# A nanobody against an actinomycete nuclear transport factor 2 family protein

The target, a nuclear transport factor 2 family protein from Actinomycetes: MSSGRFSGTASPEEAVERQFDAYNRQALEEFLACFADSVELLVDGVTAASGKEALREIYGRQFAQAPVKATSLARLRQGEWIVDHERIDGPALPSMSVLALYRVRDGLIDQVQFLGQQVEA

The starting nanobody (VHH): EVQLVESGGGVVQPGGSLRLSCAASGFTISNYNLYWYRQAAGIERELIASINKEGSTKYVKSVKGRFTISRDNSENTMYLQMNSLRAEDTGLYYCATIRRIWVPGQPDLHWGQGTLVTVSS

Computed backbone of the complex, before any changes:
């Protein structure tokens, strides 16, 4: 039986894609496993969450209440950073778009920045 | 206190028309996107129409061409004109706004109490 685990440190692309897949399946523990314990989450430069337990609280509520699908419209990499232009859709929510910046270190996301969020009419 | 109050629901025959109103109080709608949702029995609420603060509109396919969302900022009121009504349009109709967005995919929706529309022959 071959290992289904990475044999080395996940690339920034791999780390972000794992997070994306888990998010779209509302798989909370798999989602959280994509982040460093020390992760910081910022919205337009303001800290929204510090540490994995803060993320658990925020995304646990979302996954339980309002499942949505995130789609990457465009993705760029520069070093440790992934920059996504994301659209978020759901039957119970207006569509939204945002720039999401992910810093990946040691195969885990340790910073997320959401910039310029727009709610589509 | 922030309130949205829907009115104009009722019983109508297939092919008929109704106009729903959503009166806002406790805030001024001019700077907010506004939404109509509907909920059939046993089904989750669905977003059916939206209008942004500049007046641009969006509709789901099932109502496009039959329903018209509009806003009157001077009356602090949003409307939904519903024409060519069908039995499948039966349900509770809610107006909503997003008061604040923090983390993407998690808007802070504020709801009215709903107005019932019944389409039956």
């Amino acid at each position: 039986m071959s290992s289904g685990r990475f044999s080395g440190t996940a690339s920034p692309e791999e780390a972000v894609e794992r997070q994306f897949d888990a998010y779209n399946r509302q798989a909370l523990e798999e989602f959280l496993a994509c982040f460093a314990d020390s992760v910081e989450l910022l919205v337009d430069g303001v800290t929204a969450a510090s540490g994995k337990e803060a993320l658990r609280e925020i995304y646990g509520r979302q996954f339980a209440q309002a499942p949505v699908k995130a789609t990457s419209l465009a993705r760029l990499r520069q070093g440790e950073w992934i920059v996504d232009h994301e659209r978020i859709d759901g039957p119970a929510l207006p569509s939204m778009s945002v720039l999401a910046l992910y810093r990946v270190r040691d195969g885990l996301i340790d910073q997320v920045q959401f910039l310029g969020q727009q709610v589509e009419a | 206190e922030v309130q949205l109050v829907e009115s104009g629901g009722g019983v109508v025959q297939p092919g008929g028309s109704l106009r729903l109103s959503c009166a806002a109080s406790g805030f001024t709608i001019s700077n907010y996107n506004l939404y109509w949702y509907r909920q059939a029995a046993g089904i989750e609420r669905e977003l059916i129409a939206s209008i942004n603060k500049e007046g641009s509109t969006k509709y789901v396919k099932s109502v496009k061409g039959r329903f018209t969302i509009s806003r009157d900022n001077s009356e602090n009121t949003m409307y939904l004109q519903m024409n060519s009504l069908r039995a499948e349009d039966t349900g509770l109709y809610y107006c909503a706004t997003i008061r604040r967005i923090w983390v993407p995919g998690q808007p802070d929706l504020h709801w009215g109490q709903g107005t019932l529309v019944t389409v039956s022959s």

Residues are numbered sequentially along each chain, not by an antibody scheme. Every structure was a model, and every verdict on binding was a prediction drawn from the modelled interface rather than a measurement.

The site combined a largely nonpolar strand surface of the target (Leu41, Val43, Ile88, Met96, Val98, Phe114) with helical residues including Ile58, Tyr59, Arg61 and Gln62. Two target loop segments, Pro91 to Ser95 and the tail from Gln117 to Ala121, completed it. The starting binder's CDR3 loop reached both strands and helix, while CDR1 and the framework met target Ala92 and Pro94, and CDR2 met the tail. Each mutant was built on the best design so far, the current lead, and compared with it.

## CDR3 and its neighbours at the strand surface

The predicted effect of replacing binder Trp102 with Ile, judged against the starting design, was an improvement in binding. The indole had rested on target Val43, Val46 and Ala48, whereas isoleucine only grazed Val43. Next door, however, binder Val103 gained contacts with target Leu41 and Phe114, although binder Tyr37, Ile98 and Ile101 each lost some packing. The smaller side chain may have let the loop settle closer to the strands. This mutant became the current lead.

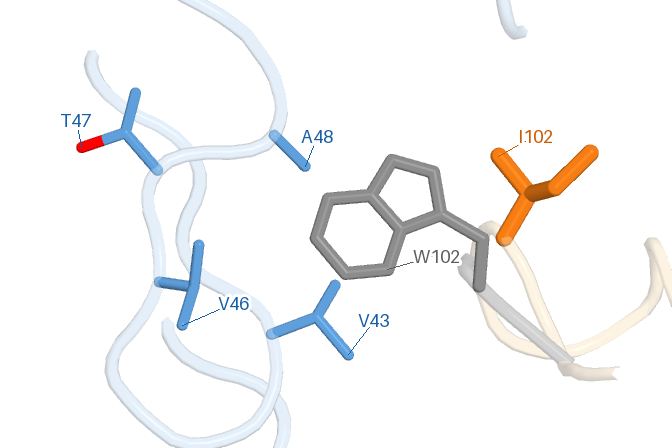
Binder Trp102 to Ile beside target Val43, Val46 and Ala48, with the old side chain in gray, the new one in orange and target residues in blue. Here and below, any dashes link polar atoms that lie close in one sampled model; a bond that most other predictions lack is treated as absent in the text.

On a quick assessment, binder Pro107 to Ile seemed neutral for predicted binding. Isoleucine kept proline's contacts with target Leu93 and Met96 and added Pro94. Elsewhere, binder Leu47 gained a backbone hydrogen bond to target Pro91 and binder Ile101 regained target Val119, but binder Val103 left target Leu41. Gains and losses apparently cancelled, and the current lead was kept.

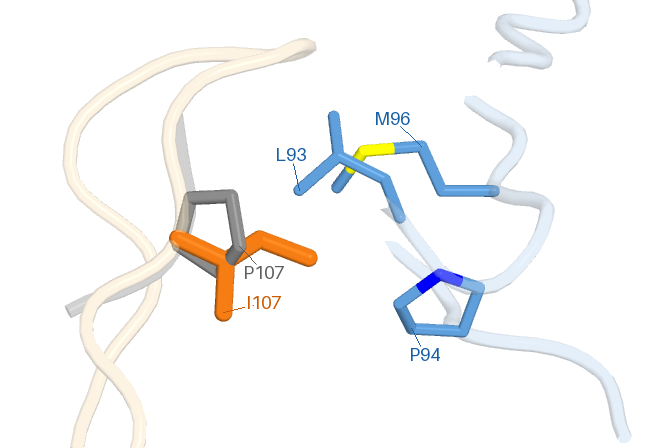
Binder Pro107 to Ile, with target Leu93, Pro94 and Met96.

When Pro104 to Leu and Gln106 to Asn were put into the binder, predicted affinity fell sharply. Pro104 had nestled against target Ile88, Val98, Phe114 and Gln117, with a backbone hydrogen bond to target Gln62, on which binder Gln106 also rested. The mutant could not be placed reliably, so its contacts were unknown. Losing a compact ring that restrains the backbone was a plausible cause, but the two replacements were not separated.

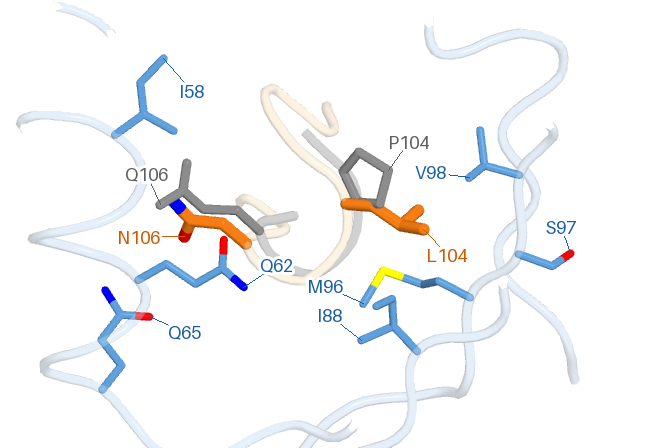
Binder Pro104 to Leu and Gln106 to Asn, with target Gln62, Ile88, Met96 and Val98.

The mutant combining binder Asn33 to Trp with Val103 to Phe showed greatly reduced binding in the prediction. Asn33, in CDR1, had only brushed target Val119, while Val103 had fitted among target Leu41, Ile58, Tyr59 and Phe114. No dependable model of the complex emerged. A phenyl ring may have overfilled the space that suited valine, although the bulky tryptophan could also have been responsible.

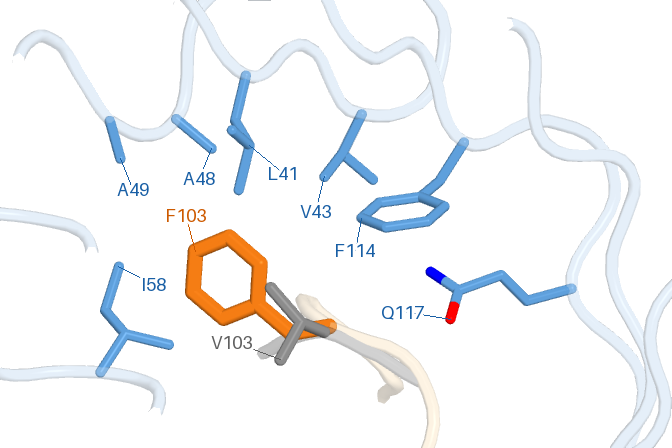
Binder Val103 to Phe, with target Leu41, Val43, Ile58 and Phe114.

Bearing the Ile98 to Leu replacement, the binder was predicted to hold the target with about the same strength. Either isomer lay against target Val119, suggesting that the position of the branch mattered little. Binder Tyr37 regained packing on target Ala92, and binder Leu47 formed a backbone hydrogen bond with target Pro91, without evident benefit. The current lead retained Ile98.

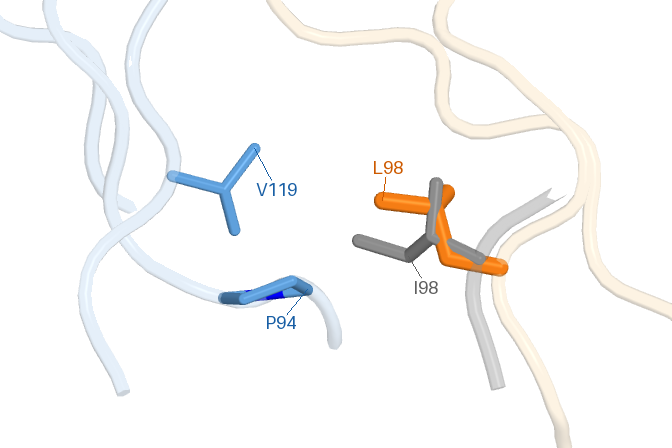
Binder Ile98 to Leu, with target Pro94 and Val119.

The computed effect of binder Tyr35 to Pro with Pro104 to Ala, judged against the current lead, was a large reduction in binding. Tyr35 had leaned on target Pro94, and Pro104 on the nonpolar strand surface; the mutant's position on the target was uncertain. Proline at 35 removed an aromatic face and could have disturbed the nanobody's fold, while alanine at 104 offered less surface and less rigidity. Either might have sufficed.

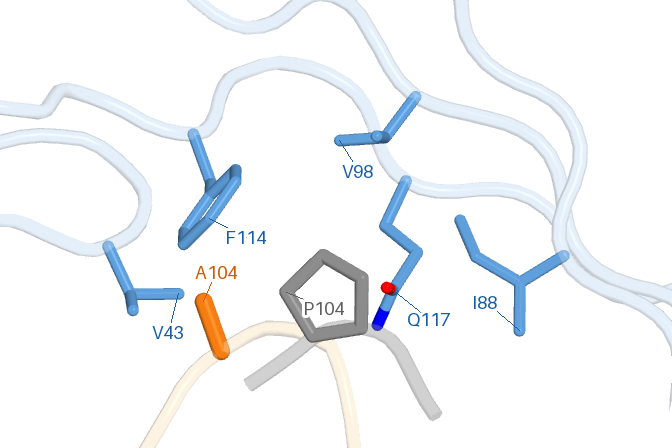
Binder Pro104 to Ala, laid onto the earlier design's pose, with target Ile88, Val98, Phe114 and Gln117.

## CDR3 between the helix and the Leu93 loop

In brief, binder Pro107 to Thr seemed to hurt predicted binding. Where proline had packed against target Leu93 and Met96, threonine made only glancing contact. Since isoleucine had been tolerated, the ring itself appeared dispensable. More probably, a small side chain carrying a hydroxyl was a poor partner for these two nonpolar residues.

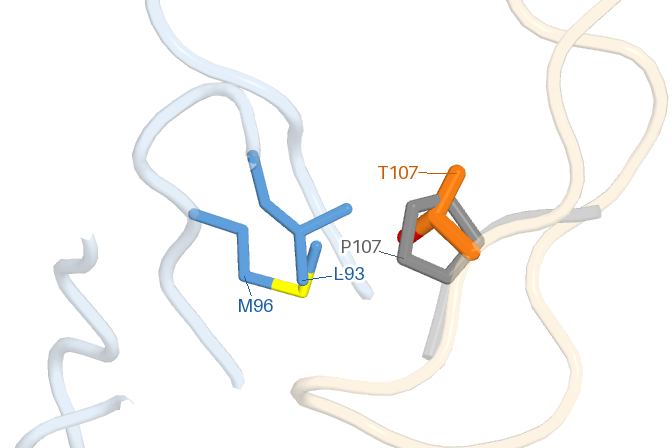
Binder Pro107 to Thr, with target Leu93 and Met96.

When Gln106 to Leu and Leu109 to Phe were introduced into the binder, predicted affinity rose. Leu106 lay against target Gln62 as glutamine had, and Phe109 reached target Leu93 from a position that had made no lasting contact. The backbone of binder Gly105 gained a hydrogen bond to target Gln62, while binder Ile98 lost target Val119. Added nonpolar contact was a reasonable explanation, though neither replacement could be credited alone. Both were carried forward in the current lead.

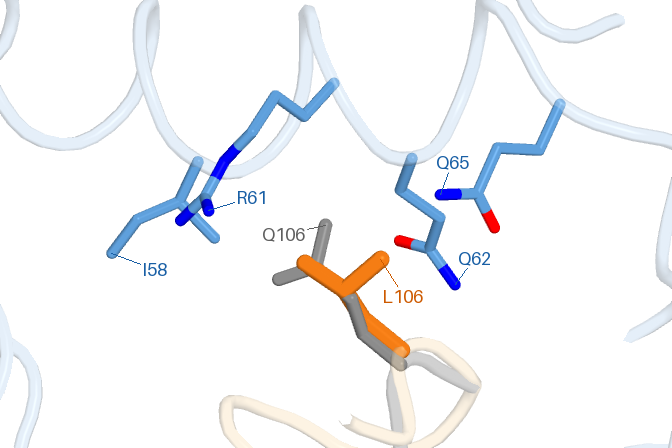
Binder Gln106 to Leu, with target Ile58, Arg61, Gln62 and Gln65.

The mutant with binder Tyr32 to Arg and Pro107 to Ile showed improved predicted binding. Position 32 had no persistent target contact before or after, while Ile107 again added target Pro94 to Leu93 and Met96. Target Arg61 now packed against binder Leu106 and formed a salt bridge with binder Asp108, and binder Ile98 recovered target Val119. Because Ile107 alone had been neutral earlier, the gain could have reflected its new neighbours, an indirect effect of Arg32, or both. This mutant became the current lead.

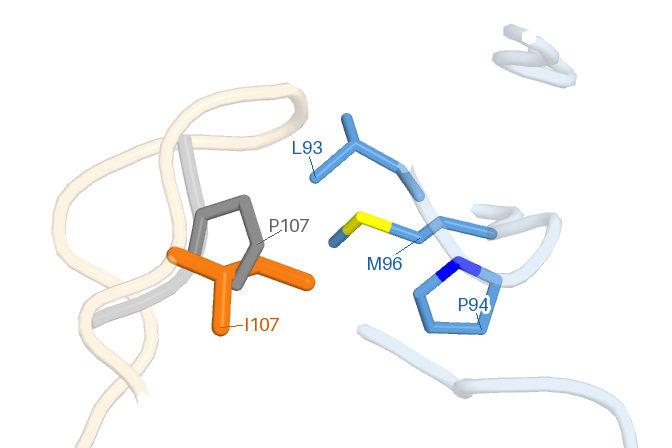
Binder Pro107 to Ile, shown against target Leu93, Pro94 and Met96.

## The CDR3 segment from Ile101 to Gly105

The modelled effect of binder Ile101 to Thr, relative to the current lead, was a reduction in binding. Isoleucine had packed against target Met96; threonine instead touched and hydrogen-bonded to target Gln117. Binder Asn33 and Tyr35 gained hydrogen bonds to the backbone of the target's tail, but binder Ile107 lost target Leu93. Interface hydrogen bonds must compete with water, and these apparently did not repay the lost nonpolar packing.

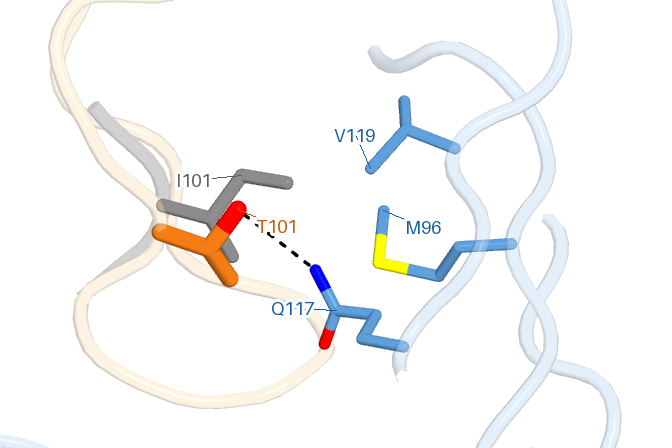
Binder Ile101 to Thr, with target Met96, Gln117 and Val119.

At a glance, binder Pro104 to Asn with Gly105 to His seemed to hurt predicted binding severely. Asn104 kept target Val98, Phe114 and Gln117 and added a backbone hydrogen bond to the last, but lost Ile88. His105 preserved glycine's backbone bond to target Gln62 and pressed against target Tyr23, Gln62 and Ile88. Meanwhile, binder Val103 lost target Tyr59 and binder Ile107 lost target Leu93. Polar bulk in this largely nonpolar region probably unsettled the loop.

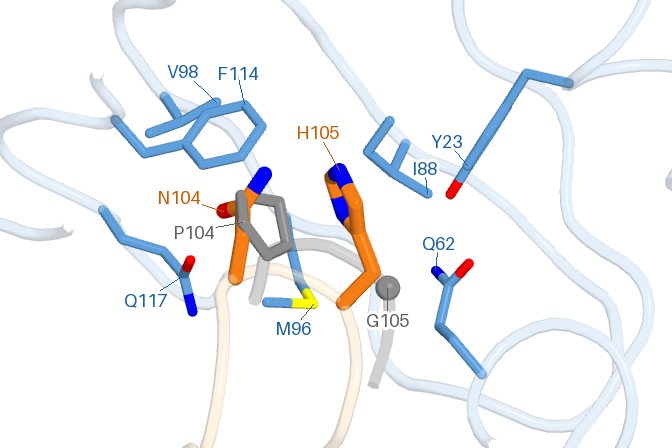
Binder Pro104 to Asn and Gly105 to His, with target Tyr23, Gln62, Ile88, Val98 and Phe114.

With Ile101 to Phe and Ile102 to Tyr placed in the binder, expected affinity fell steeply. Position 101 exchanged target Met96 for Gln117 and Val119. Ile102 had skimmed target Val43, Ile58 and Arg61, and tyrosine skimmed only Val43 and Arg61. Binder Pro104 lost target Gln117, and the framework lost both Tyr37's packing on target Ala92 and Leu47's backbone bond to target Pro91. The two rings may have shifted the seating of the whole nanobody.

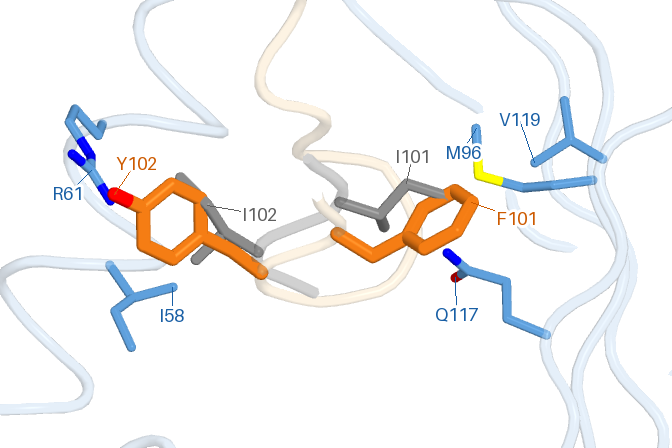
Binder Ile101 to Phe and Ile102 to Tyr, with target Ile58, Arg61, Met96, Gln117 and Val119.

## Around the target's C-terminal tail

Carrying Asn52 to Asp in CDR2, the binder was computed to bind with essentially unchanged strength. Both side chains rested on target Ala121. Binder Ser50 gained packing on that residue, and binder Lys58 formed a salt bridge with target Glu120, but such pairings may be worth little where water competes for the charges. The replacement was not kept.

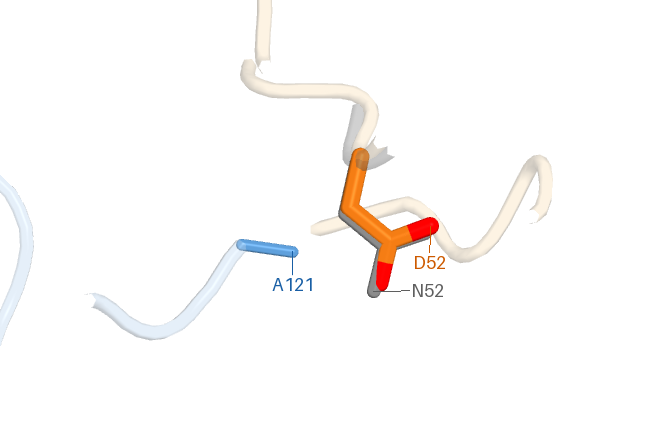
Binder Asn52 to Asp, with target Ala121.

The predicted effect of binder Ser56 to Asn with Arg99 to His, judged against the current lead, was neutral. Position 56 had only marginal contact with target Ala121 in either form, and neither residue at 99 engaged the target consistently. There was apparently little to gain or lose, and the current lead stood.

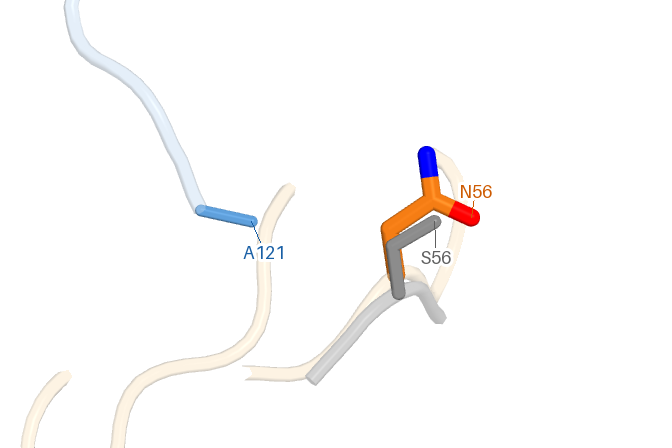
Binder Ser56 to Asn, with target Ala121.

In short, binder Ile101 to Phe with Ile102 to Gln seemed to weaken predicted binding. Phe101 again met target Gln117 and Val119 instead of Met96, while Gln102 replaced isoleucine's light contacts with a hydrogen bond to target Arg61. The same framework contacts with target Pro91 and Ala92 disappeared, and binder Leu106 lost target Ile58. The penalty was milder than with Tyr102, suggesting, as Trp102 had, that a large aromatic group suited that position poorly. The shared losses implicated Phe101, although it was never tested alone.

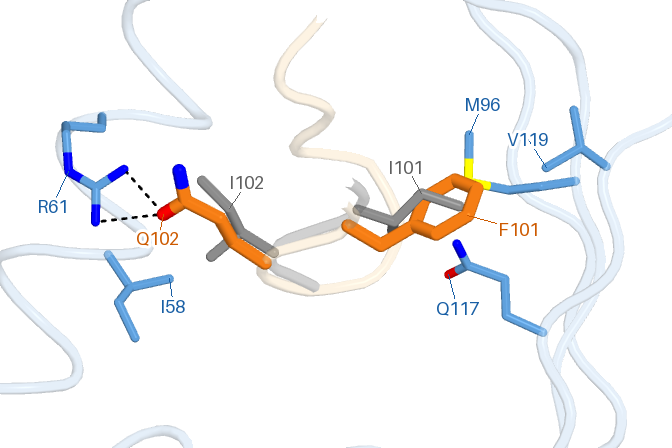
Binder Ile101 to Phe and Ile102 to Gln, with target Ile58, Arg61, Met96, Gln117 and Val119.

The binder's Asn52 to Ser mutant showed about the same predicted binding and was not carried forward. The shorter serine scarcely reached target Ala121, but binder Tyr35 and Ser50 took up packing there, and Tyr35 hydrogen-bonded to the backbone of target Glu120. Neighbouring residues seemed able to compensate for the smaller side chain.

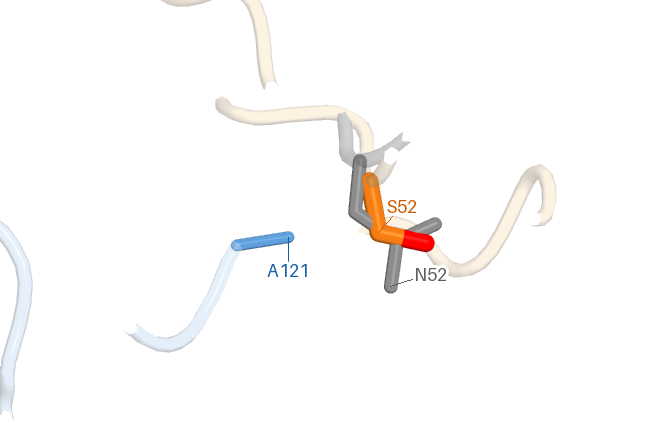
Binder Asn52 to Ser, with target Ala121.

## The Pro94 loop and the strand surface

Bearing Tyr35 to Leu and Pro104 to Gln, the binder was predicted to bind far less strongly. Leu35 retained only a trace of tyrosine's contact with target Pro94. Gln104 kept target Ile88 and Phe114 but traded Val98 and Gln117 for packing and a backbone hydrogen bond with target Tyr23. Binder Tyr37, Leu47 and Asn52 also lost contacts with target Ala92, Pro91 and Ala121, respectively. The interface appeared to loosen widely, and the blame could not be divided between the replacements.

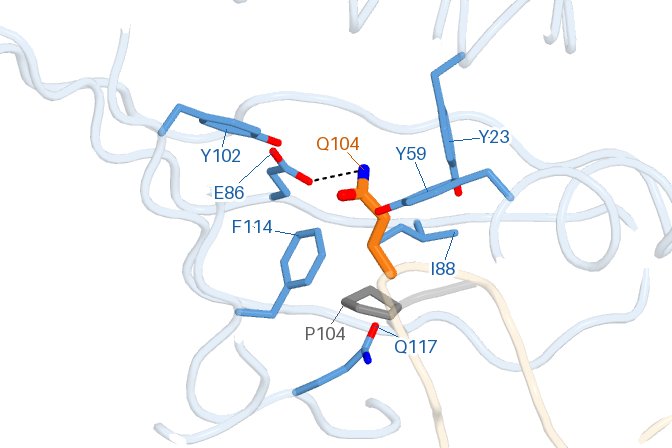
Binder Pro104 to Gln, with target Tyr23, Ile88, Phe114 and Gln117.

## The interface as a whole

The best design carried Tyr32 to Arg, Trp102 to Ile, Gln106 to Leu, Pro107 to Ile and Leu109 to Phe. Its predicted binding was far better than that of the start, and its interface was modelled with confidence.

Its sequence: EVQLVESGGGVVQPGGSLRLSCAASGFTISNRNLYWYRQAAGIERELIASINKEGSTKYVKSVKGRFTISRDNSENTMYLQMNSLRAEDTGLYYCATIRRIIVPGLIDFHWGQGTLVTVSS

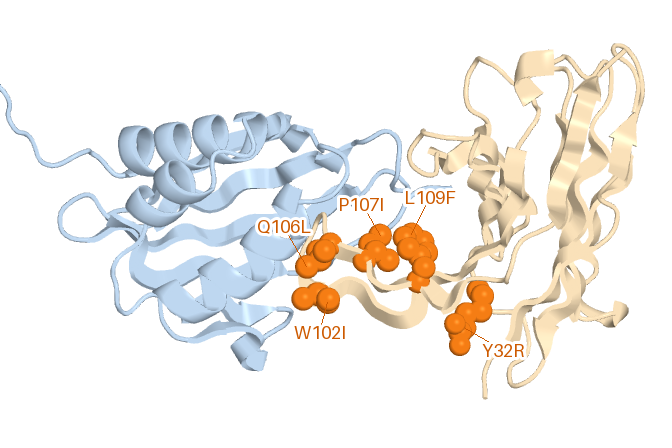
The whole final complex, with the target in pale blue, the binder in pale orange and side chains that differ from the start as orange spheres.

The predictions favored a closely fitted, largely nonpolar CDR3. At its centre were compact residues: Val103 against target Leu41, Ile58, Tyr59 and Phe114, Pro104 against target Ile88, Val98, Phe114 and Gln117, and Gly105 offering its backbone to target Gln62. Around them, hydrophobic binder residues Ile101, Ile107 and Phe109 together covered target Met96, Leu93 and Pro94. Binder Leu106 lay along the helix, and the acidic Asp108 paired with target Arg61. Outside CDR3, the binder's aromatic Tyr35 and Tyr37, with Leu47, held the target loop from Pro91 to Pro94. Binder positions 52, 56, 98 and 99 tolerated the replacements tried without benefiting.

The predictions disfavored threonine at binder positions 101 and 107 and large aromatic groups at 102. They also disfavored every mutant that placed phenylalanine at 101 or altered Tyr35, Val103, Pro104 or Gly105, although that evidence came entirely from paired replacements. Overall, they favored preserving snug nonpolar packing over trading it for extra hydrogen bonds.